The nanobody covered a patch of the bacterial target, a protein annotated as Pathogenicity locus, where a glycine-containing loop ran into a polar helix beside a hydrophobic surface bearing two neighbouring tryptophans.

Target sequence: MYHKDFQRIPGVGKSIARDLWDLGYRSTSDLRCQDPEDMYARLCLIRGGRLDRCLLYVFRCAVYFASETAHDPDLLKWWNWKD

Starting nanobody: QVQLQESGGGLVQAGGSLRLSCAASGGTRSPGTMAWFRQAPGKAREFAAGINLVYGKTDYEDSVKGRFTISRDNAKNTMYLQMNSLKPEDTAVYYCAATEDFGRLRGAPEEDYDYWGKGTQVTVSS

In silico complex, binder last:
Amino acid sequence: MYHKDFQRIPGVGKSIARDLWDLGYRSTSDLRCQDPEDMYARLCLIRGGRLDRCLLYVFRCAVYFASETAHDPDLLKWWNWKD
Amino acid sequence: QVQLQESGGGLVQAGGSLRLSCAASGGTRSPGTMAWFRQAPGKAREFAAGINLVYGKTDYEDSVKGRFTISRDNAKNTMYLQMNSLKPEDTAVYYCAATEDFGRLRGAPEEDYDYWGKGTQVTVSS
Repeated sequence: MYHKDFQRIPGVGKSIARDLWDLGYRSTSDLRCQDPEDMYARLCLIRGGRLDRCLLYVFRCAVYFASETAHDPDLLKWWNWKD
Repeated sequence: QVQLQESGGGLVQAGGSLRLSCAASGGTRSPGTMAWFRQAPGKAREFAAGINLVYGKTDYEDSVKGRFTISRDNAKNTMYLQMNSLKPEDTAVYYCAATEDFGRLRGAPEEDYDYWGKGTQVTVSS
């Protein structure tokens, strides 16, 4: 039920939409210009431990998605944001 | 919209084997996680096995480890659950579930899964 708007983001289902809500975000546009490393770190604190690193890759993709008006299809694949 | 269809359920004697299939159809933007849940009579639905579709990581409920194997056929968009050494306690309706995010596998609540099949009955007789 939380935030169907977030679920428009590639790789974001109900679980990650709840993560974004818990980070204080209320819409996809709120992700614009945000720092994925900071988002990951803050969520780890909220959850009380280290989270799967794939979450960081999804956050990188999500910030890209929200920050650009036109998107490269390859950059909408969150796993391509792996370092 | 993703649709999930289970098959392969049935009646089997204790010690026997079954292979469940879950066929996924319909478009989704990115692969995520698929899982099998099961619901025994009078009990809550619980996680049995799951697979991360990007990295192939698997996880299992403790009571099925070593007996159940989850796998995926990349070419057919189908997930399988091989169930060996079946026990009467494995009797349940088995549900295929999926989510677009990468999922957390074991420990993830069923509310985190976006899509569900109708279930297939597995009955293990003694």

All structures and changes in binding described here were predicted by computation, and none was measured. Every mutation was in the nanobody, and each mutant was compared with the parent, the best design up to that point.

The first mutant carried p.Tyr55Phe in CDR2, where the tyrosine lay against target Cys54 and Trp78. It was predicted to be harmless but was not kept. Phenylalanine touched the same residues, suggesting that the hydroxyl added little.

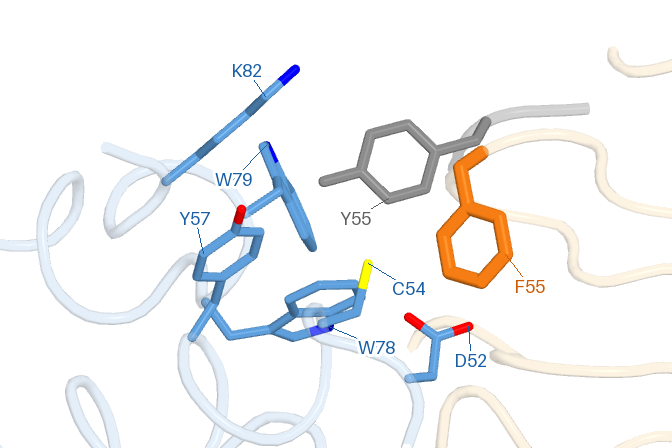
p.Tyr55Phe near target Cys54 and Trp78, with the old side chain gray, the new one orange and target residues blue. Here and below, any dashes link polar atoms that lie close in one sampled model; a bond that most other predictions lack is treated as absent in the text.

Next, p.Ser30Tyr in CDR1 was paired with p.Ala108Ile in CDR3. The serine grazed target Trp79, and the alanine had no lasting contact. Predicted binding was about unchanged, and the parent stayed. Neither larger side chain found a new partner.

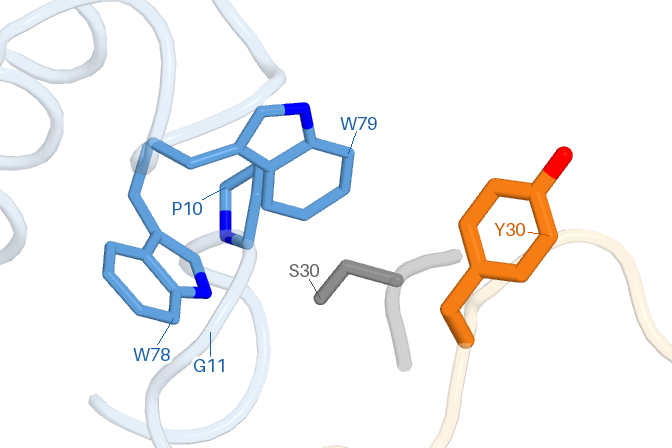
p.Ser30Tyr near target Pro10 and Trp79.

p.Tyr55Phe returned alongside p.Phe102Ala, which removed a CDR3 ring from among target Ile16, Asp52, Cys54, Leu55, Val58 and Trp78. This mutant was predicted to bind more tightly and became the parent. Ala102 touched target Trp78 and formed a backbone hydrogen bond with Gly11. Binder Phe55 now also reached target Tyr57, Trp79 and Lys82, and the backbone of binder Pro31 bonded to Trp78. Since p.Tyr55Phe alone had been neutral, shrinking residue 102 probably let the loops settle differently.

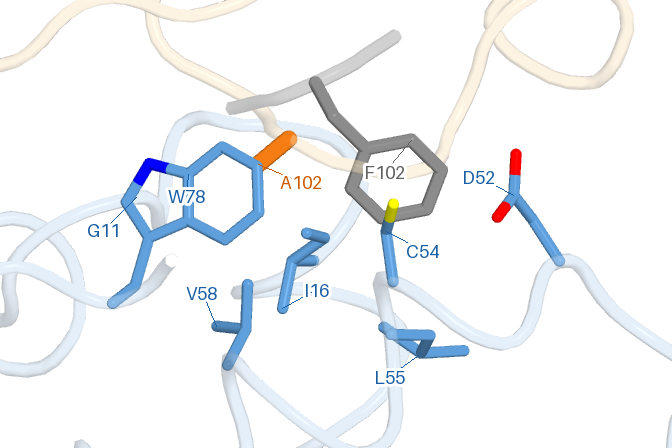
p.Phe102Ala among target Gly11, Ile16, Val58 and Trp78.

p.Phe55Ile replaced the ring lying against target Cys54, Tyr57, Trp78, Trp79 and Lys82. It was predicted to be very harmful, and no reliable binding arrangement emerged. A branched aliphatic side chain probably could not cover this aromatic patch as a flat ring did.

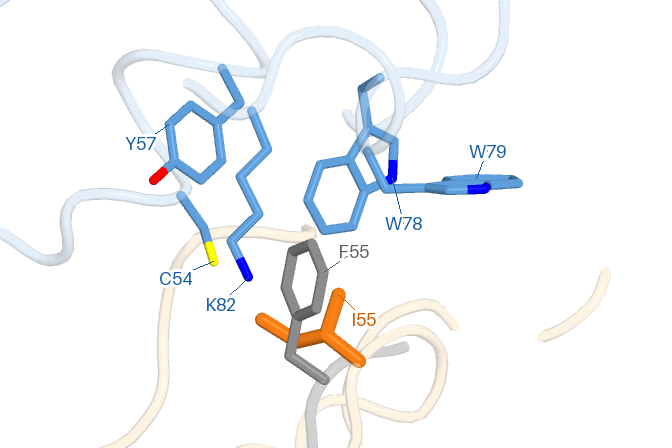
p.Phe55Ile beside target Tyr57, Trp78 and Trp79.

p.Arg29Phe in CDR1 came with p.Pro109Trp in CDR3. The arginine hydrogen-bonded to the backbone of target Gln7 and Arg8, while the proline skimmed Ser15. The mutant was predicted to bind far more weakly and could not be placed with confidence. Lost hydrogen bonds, added bulk or both may have been responsible.

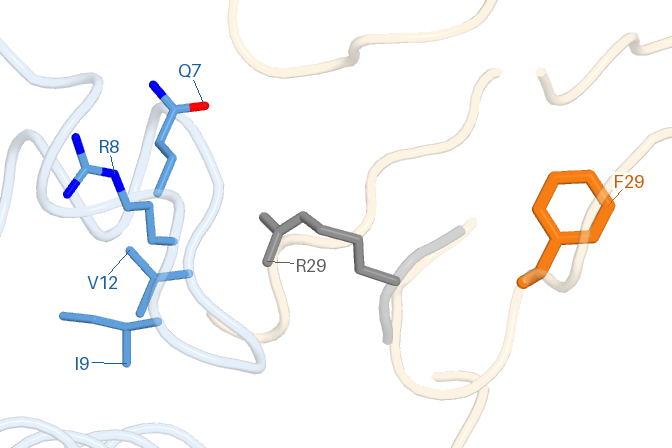
p.Arg29Phe, overlaid on the parent's pose, near target Gln7 and Arg8.

p.Phe55Asp altered the ring on the tryptophan patch, while p.Asp112Gln changed a CDR3 residue that touched target Lys14, hydrogen-bonded to Ser15 and formed a salt bridge with Arg18. Together they were predicted to be very harmful, leaving the binding geometry uncertain. Burying a charge among aromatic rings is usually costly, though losing the salt bridge could also have mattered.

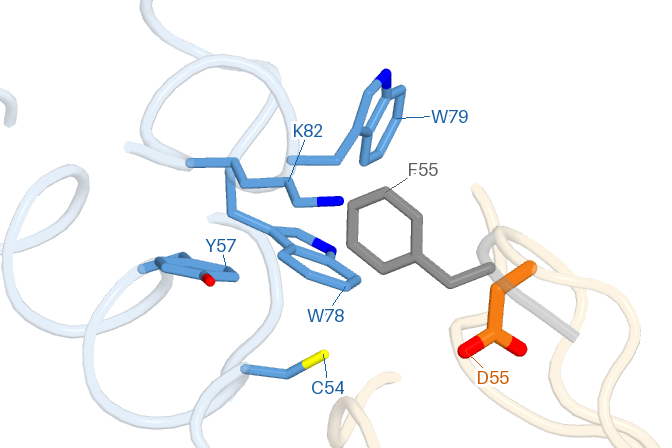
p.Phe55Asp beside target Cys54, Tyr57 and Trp78.

p.Arg104His changed a CDR3 arginine that rested on target Ser15 and Ile16 and paired with Asp19, but also lay near Arg47. The mutation was predicted to be helpful and was carried forward. Histidine kept the packing and hydrogen-bonded to Asp19, and the backbone of binder Glu111 gained a bond to target Lys14. A shorter, mostly neutral side chain plausibly satisfied Asp19 without repelling Arg47.

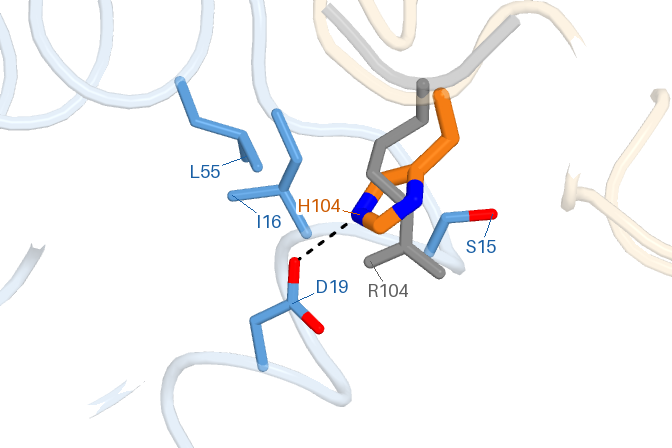
p.Arg104His near target Ser15, Ile16 and Asp19.

p.His104Tyr and p.Asp112Gln then replaced the partners of target Asp19 and Arg18, respectively. Predicted binding was much weaker. Tyr104 made only glancing contacts, and Gln112 held target Ser15 without the salt bridge. Two polar links to the helix disappeared together, so neither mutation could be singled out.

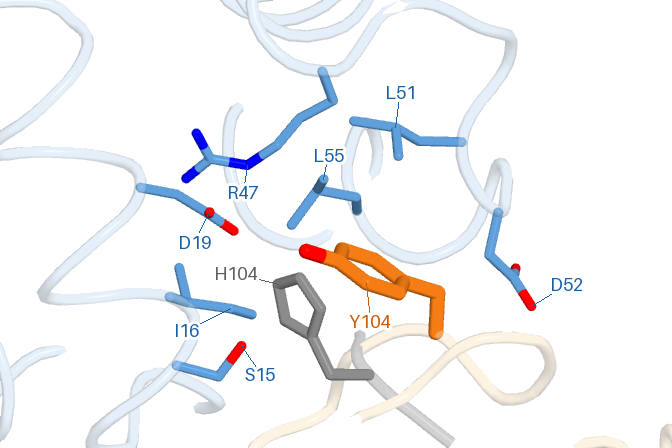
p.His104Tyr among target Ser15, Asp19, Arg47 and Leu55.

p.Arg29Lys exchanged the arginine that, in this parent, bonded to the backbone of target Gln7. It was predicted to be harmless, and the parent was retained. Lysine bonded to the backbone of both Gln7 and Arg8, so either long, positive donor appeared to serve.

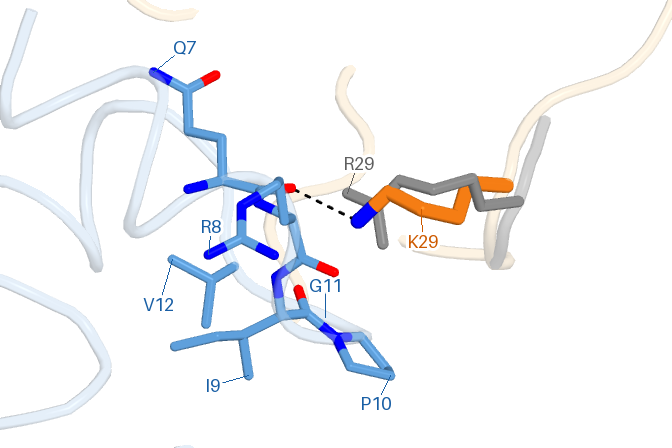
p.Arg29Lys beside target Gln7 and Arg8.

p.Asp101Ser shortened a CDR3 residue that hydrogen-bonded to the backbone of target Gly13, Ser15 and Ile16. The mutant was predicted to bind far more weakly, with no dependable pose. Exposed backbone amides at the start of a helix suit a carboxylate, and a neutral hydroxyl was probably a poor substitute.

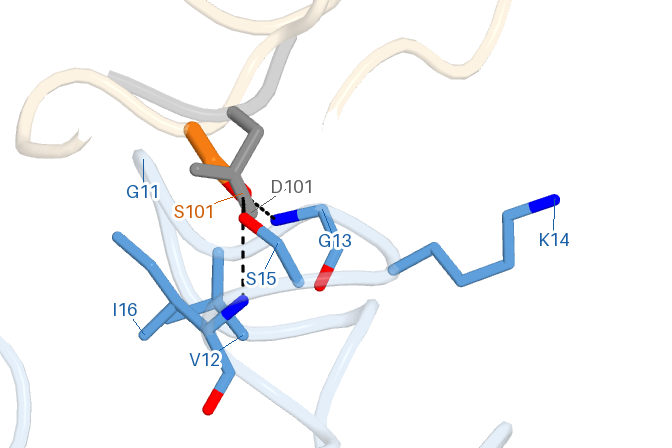
p.Asp101Ser near target Gly13, Ser15 and Ile16.

p.Val54Pro changed a CDR2 residue resting on target Trp78 and Trp79, and p.Asp112Thr changed the partner of target Lys14, Ser15 and Arg18. The pair was predicted to be harmful. Proline still met both tryptophans, whereas threonine merely touched Ser15. The missing polar bonds offered a likely explanation, although proline might also have strained its loop.

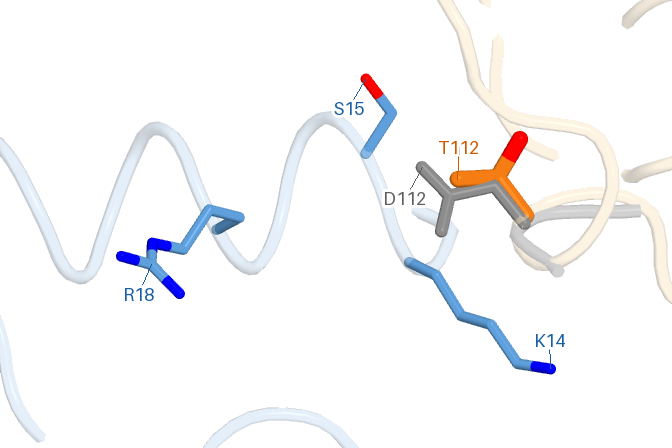
p.Asp112Thr near target Lys14, Ser15 and Arg18.

p.Ser30Tyr and p.Ala108Ile were tried again, now that the serine hydrogen-bonded to target Trp78 and the alanine brushed Ser15. This time they were predicted to be helpful, and both were kept. Tyr30 nestled against target Pro10, Leu76 and Trp79, while Ile108 remained marginal. The contacts pointed to the tyrosine, perhaps repositioned by the intervening mutations, but no mutant isolated it.

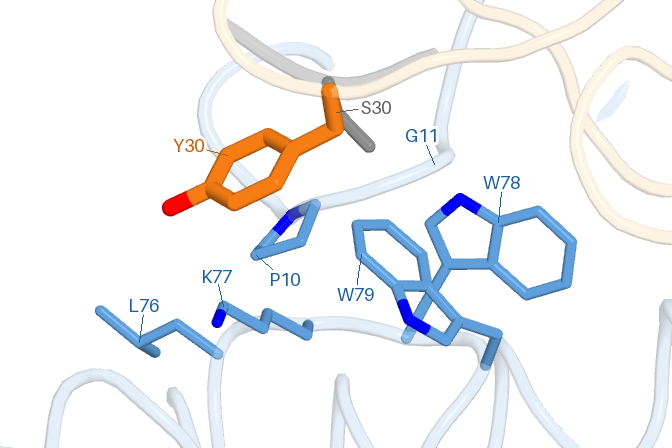
p.Ser30Tyr among target Pro10, Leu76 and Trp79.

p.Gly107Asn added a side chain at a CDR3 position with no stable target contact. It was predicted to be harmless and was not adopted. The asparagine likewise found no partner.

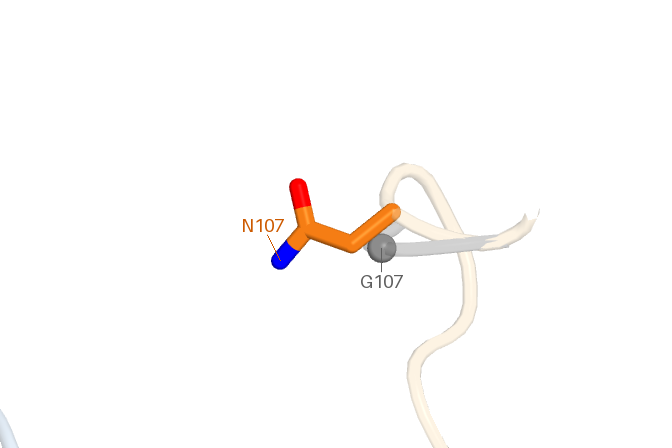
p.Gly107Asn, with no target residue near enough to draw.

p.Gly107Asn was then combined with p.Asp114Pro, which replaced a CDR3 aspartate salt-bridged to target Lys14. The mutant was predicted to bind more tightly and became the parent. Neither new residue steadily touched the target, but binder Asp101 gained a bond to the Lys14 backbone. Given the neutral result for asparagine alone, proline seemed responsible, by itself or in combination. It may have stiffened the loop, though the contacts did not clearly explain the gain.

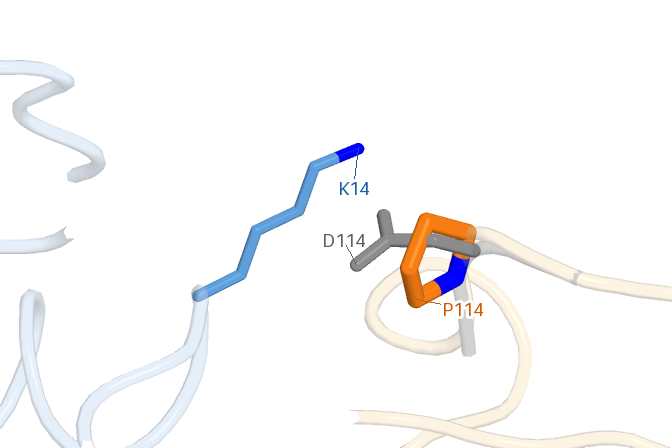
p.Asp114Pro near target Lys14.

p.Ala102Met and p.His104Gln changed the alanine lying against target Gly11 and Trp78 and the histidine bonded to Asp19. They were predicted to be very harmful. Methionine additionally reached target Val58, while glutamine left Asp19 for Leu51 and Asp52. Hydrogen bonds from binder Pro31 and Asp112 were lost, suggesting that the new contacts came at the expense of the overall fit.

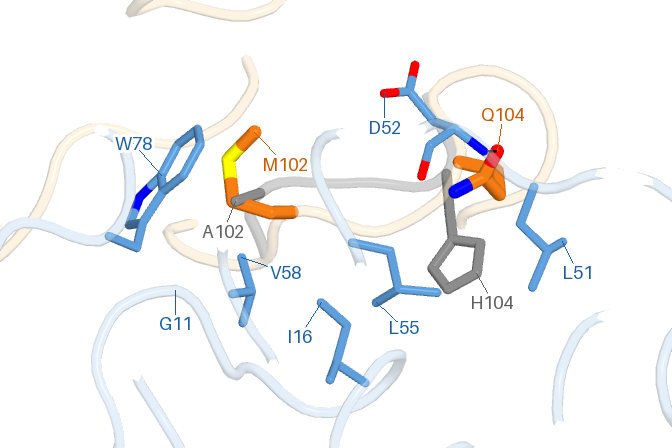
p.Ala102Met and p.His104Gln among target Gly11, Asp52, Val58 and Trp78.

p.Asp101Ile replaced the carboxylate holding the target backbone from Gly13 to Ile16, and p.Pro109His replaced a proline lightly touching target Ser15 and Arg18. Binding was predicted to be far weaker, and no trustworthy complex was obtained. Isoleucine's side chain cannot accept hydrogen bonds, which fitted the earlier serine result, although the histidine may have contributed.

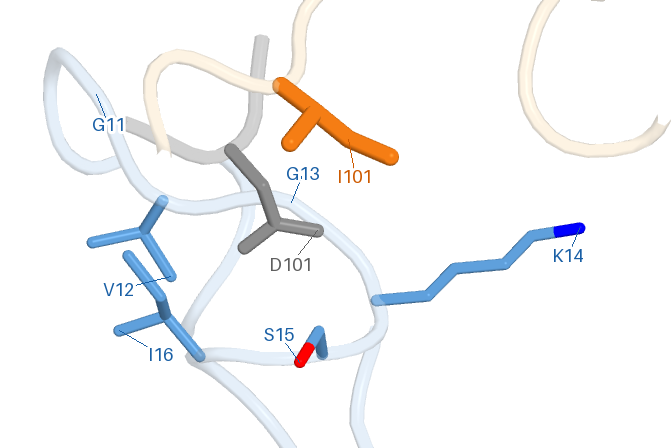
p.Asp101Ile near target Gly13, Lys14, Ser15 and Ile16.

p.Tyr30Phe removed the hydroxyl from the ring contacting target Pro10, Leu76 and Trp79, while p.Asp112Glu lengthened the partner of target Ser15 and Arg18. This mutant was predicted to bind much more weakly. Glu112 preserved the aspartate's contacts, but Phe30 retained only Trp79, and binder Arg29 and Pro31 lost hydrogen bonds. CDR1 appeared to have loosened, whether through the missing hydroxyl or a shift imposed by the longer acid.

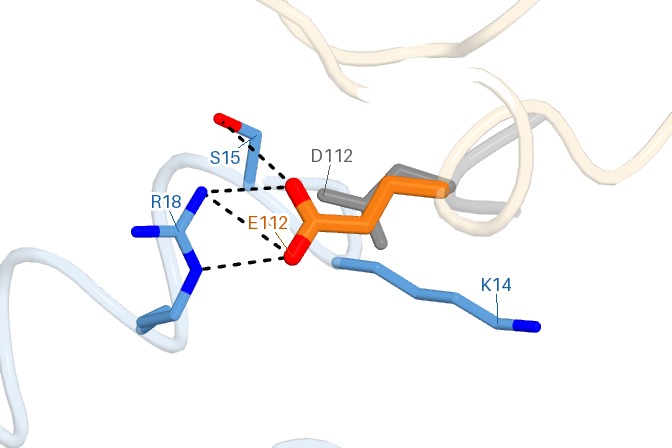
p.Asp112Glu near target Lys14, Ser15 and Arg18.

The best design overall carried p.Ser30Tyr, p.Tyr55Phe, p.Phe102Ala, p.Arg104His, p.Gly107Asn, p.Ala108Ile and p.Asp114Pro, and was predicted to bind far more tightly than the starting nanobody.

Final nanobody: QVQLQESGGGLVQAGGSLRLSCAASGGTRYPGTMAWFRQAPGKAREFAAGINLVFGKTDYEDSVKGRFTISRDNAKNTMYLQMNSLKPEDTAVYYCAATEDAGHLRNIPEEDYPYWGKGTQVTVSS

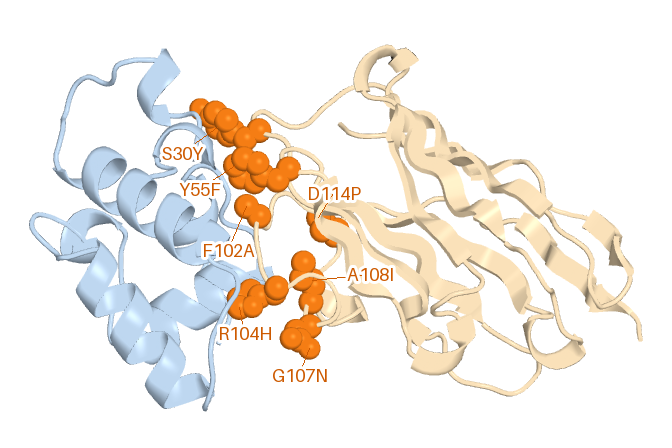
The final complex, with the target pale blue, the nanobody pale orange and the mutated side chains as orange spheres.

The predictions favored a binder that held both the polar helix and the tryptophan patch. At the helix, they favored binder Asp101 against the exposed backbone, Asp112 beside target Ser15 and Arg18, and His104 facing target Asp19. Around the tryptophans, they favored an aromatic ring at binder position 55, supported by Val54, Pro31 and Tyr30, with a small residue at 102. Arginine or lysine served at binder position 29, and proline suited 114 in the company of Asn107.

The predictions argued against giving up the carboxylate at 101 or the ring at 55, and probably against bulk at 102. Every mutant that replaced binder Asp112 or His104 was also predicted to bind more weakly, though each carried a second mutation that could have shared the blame.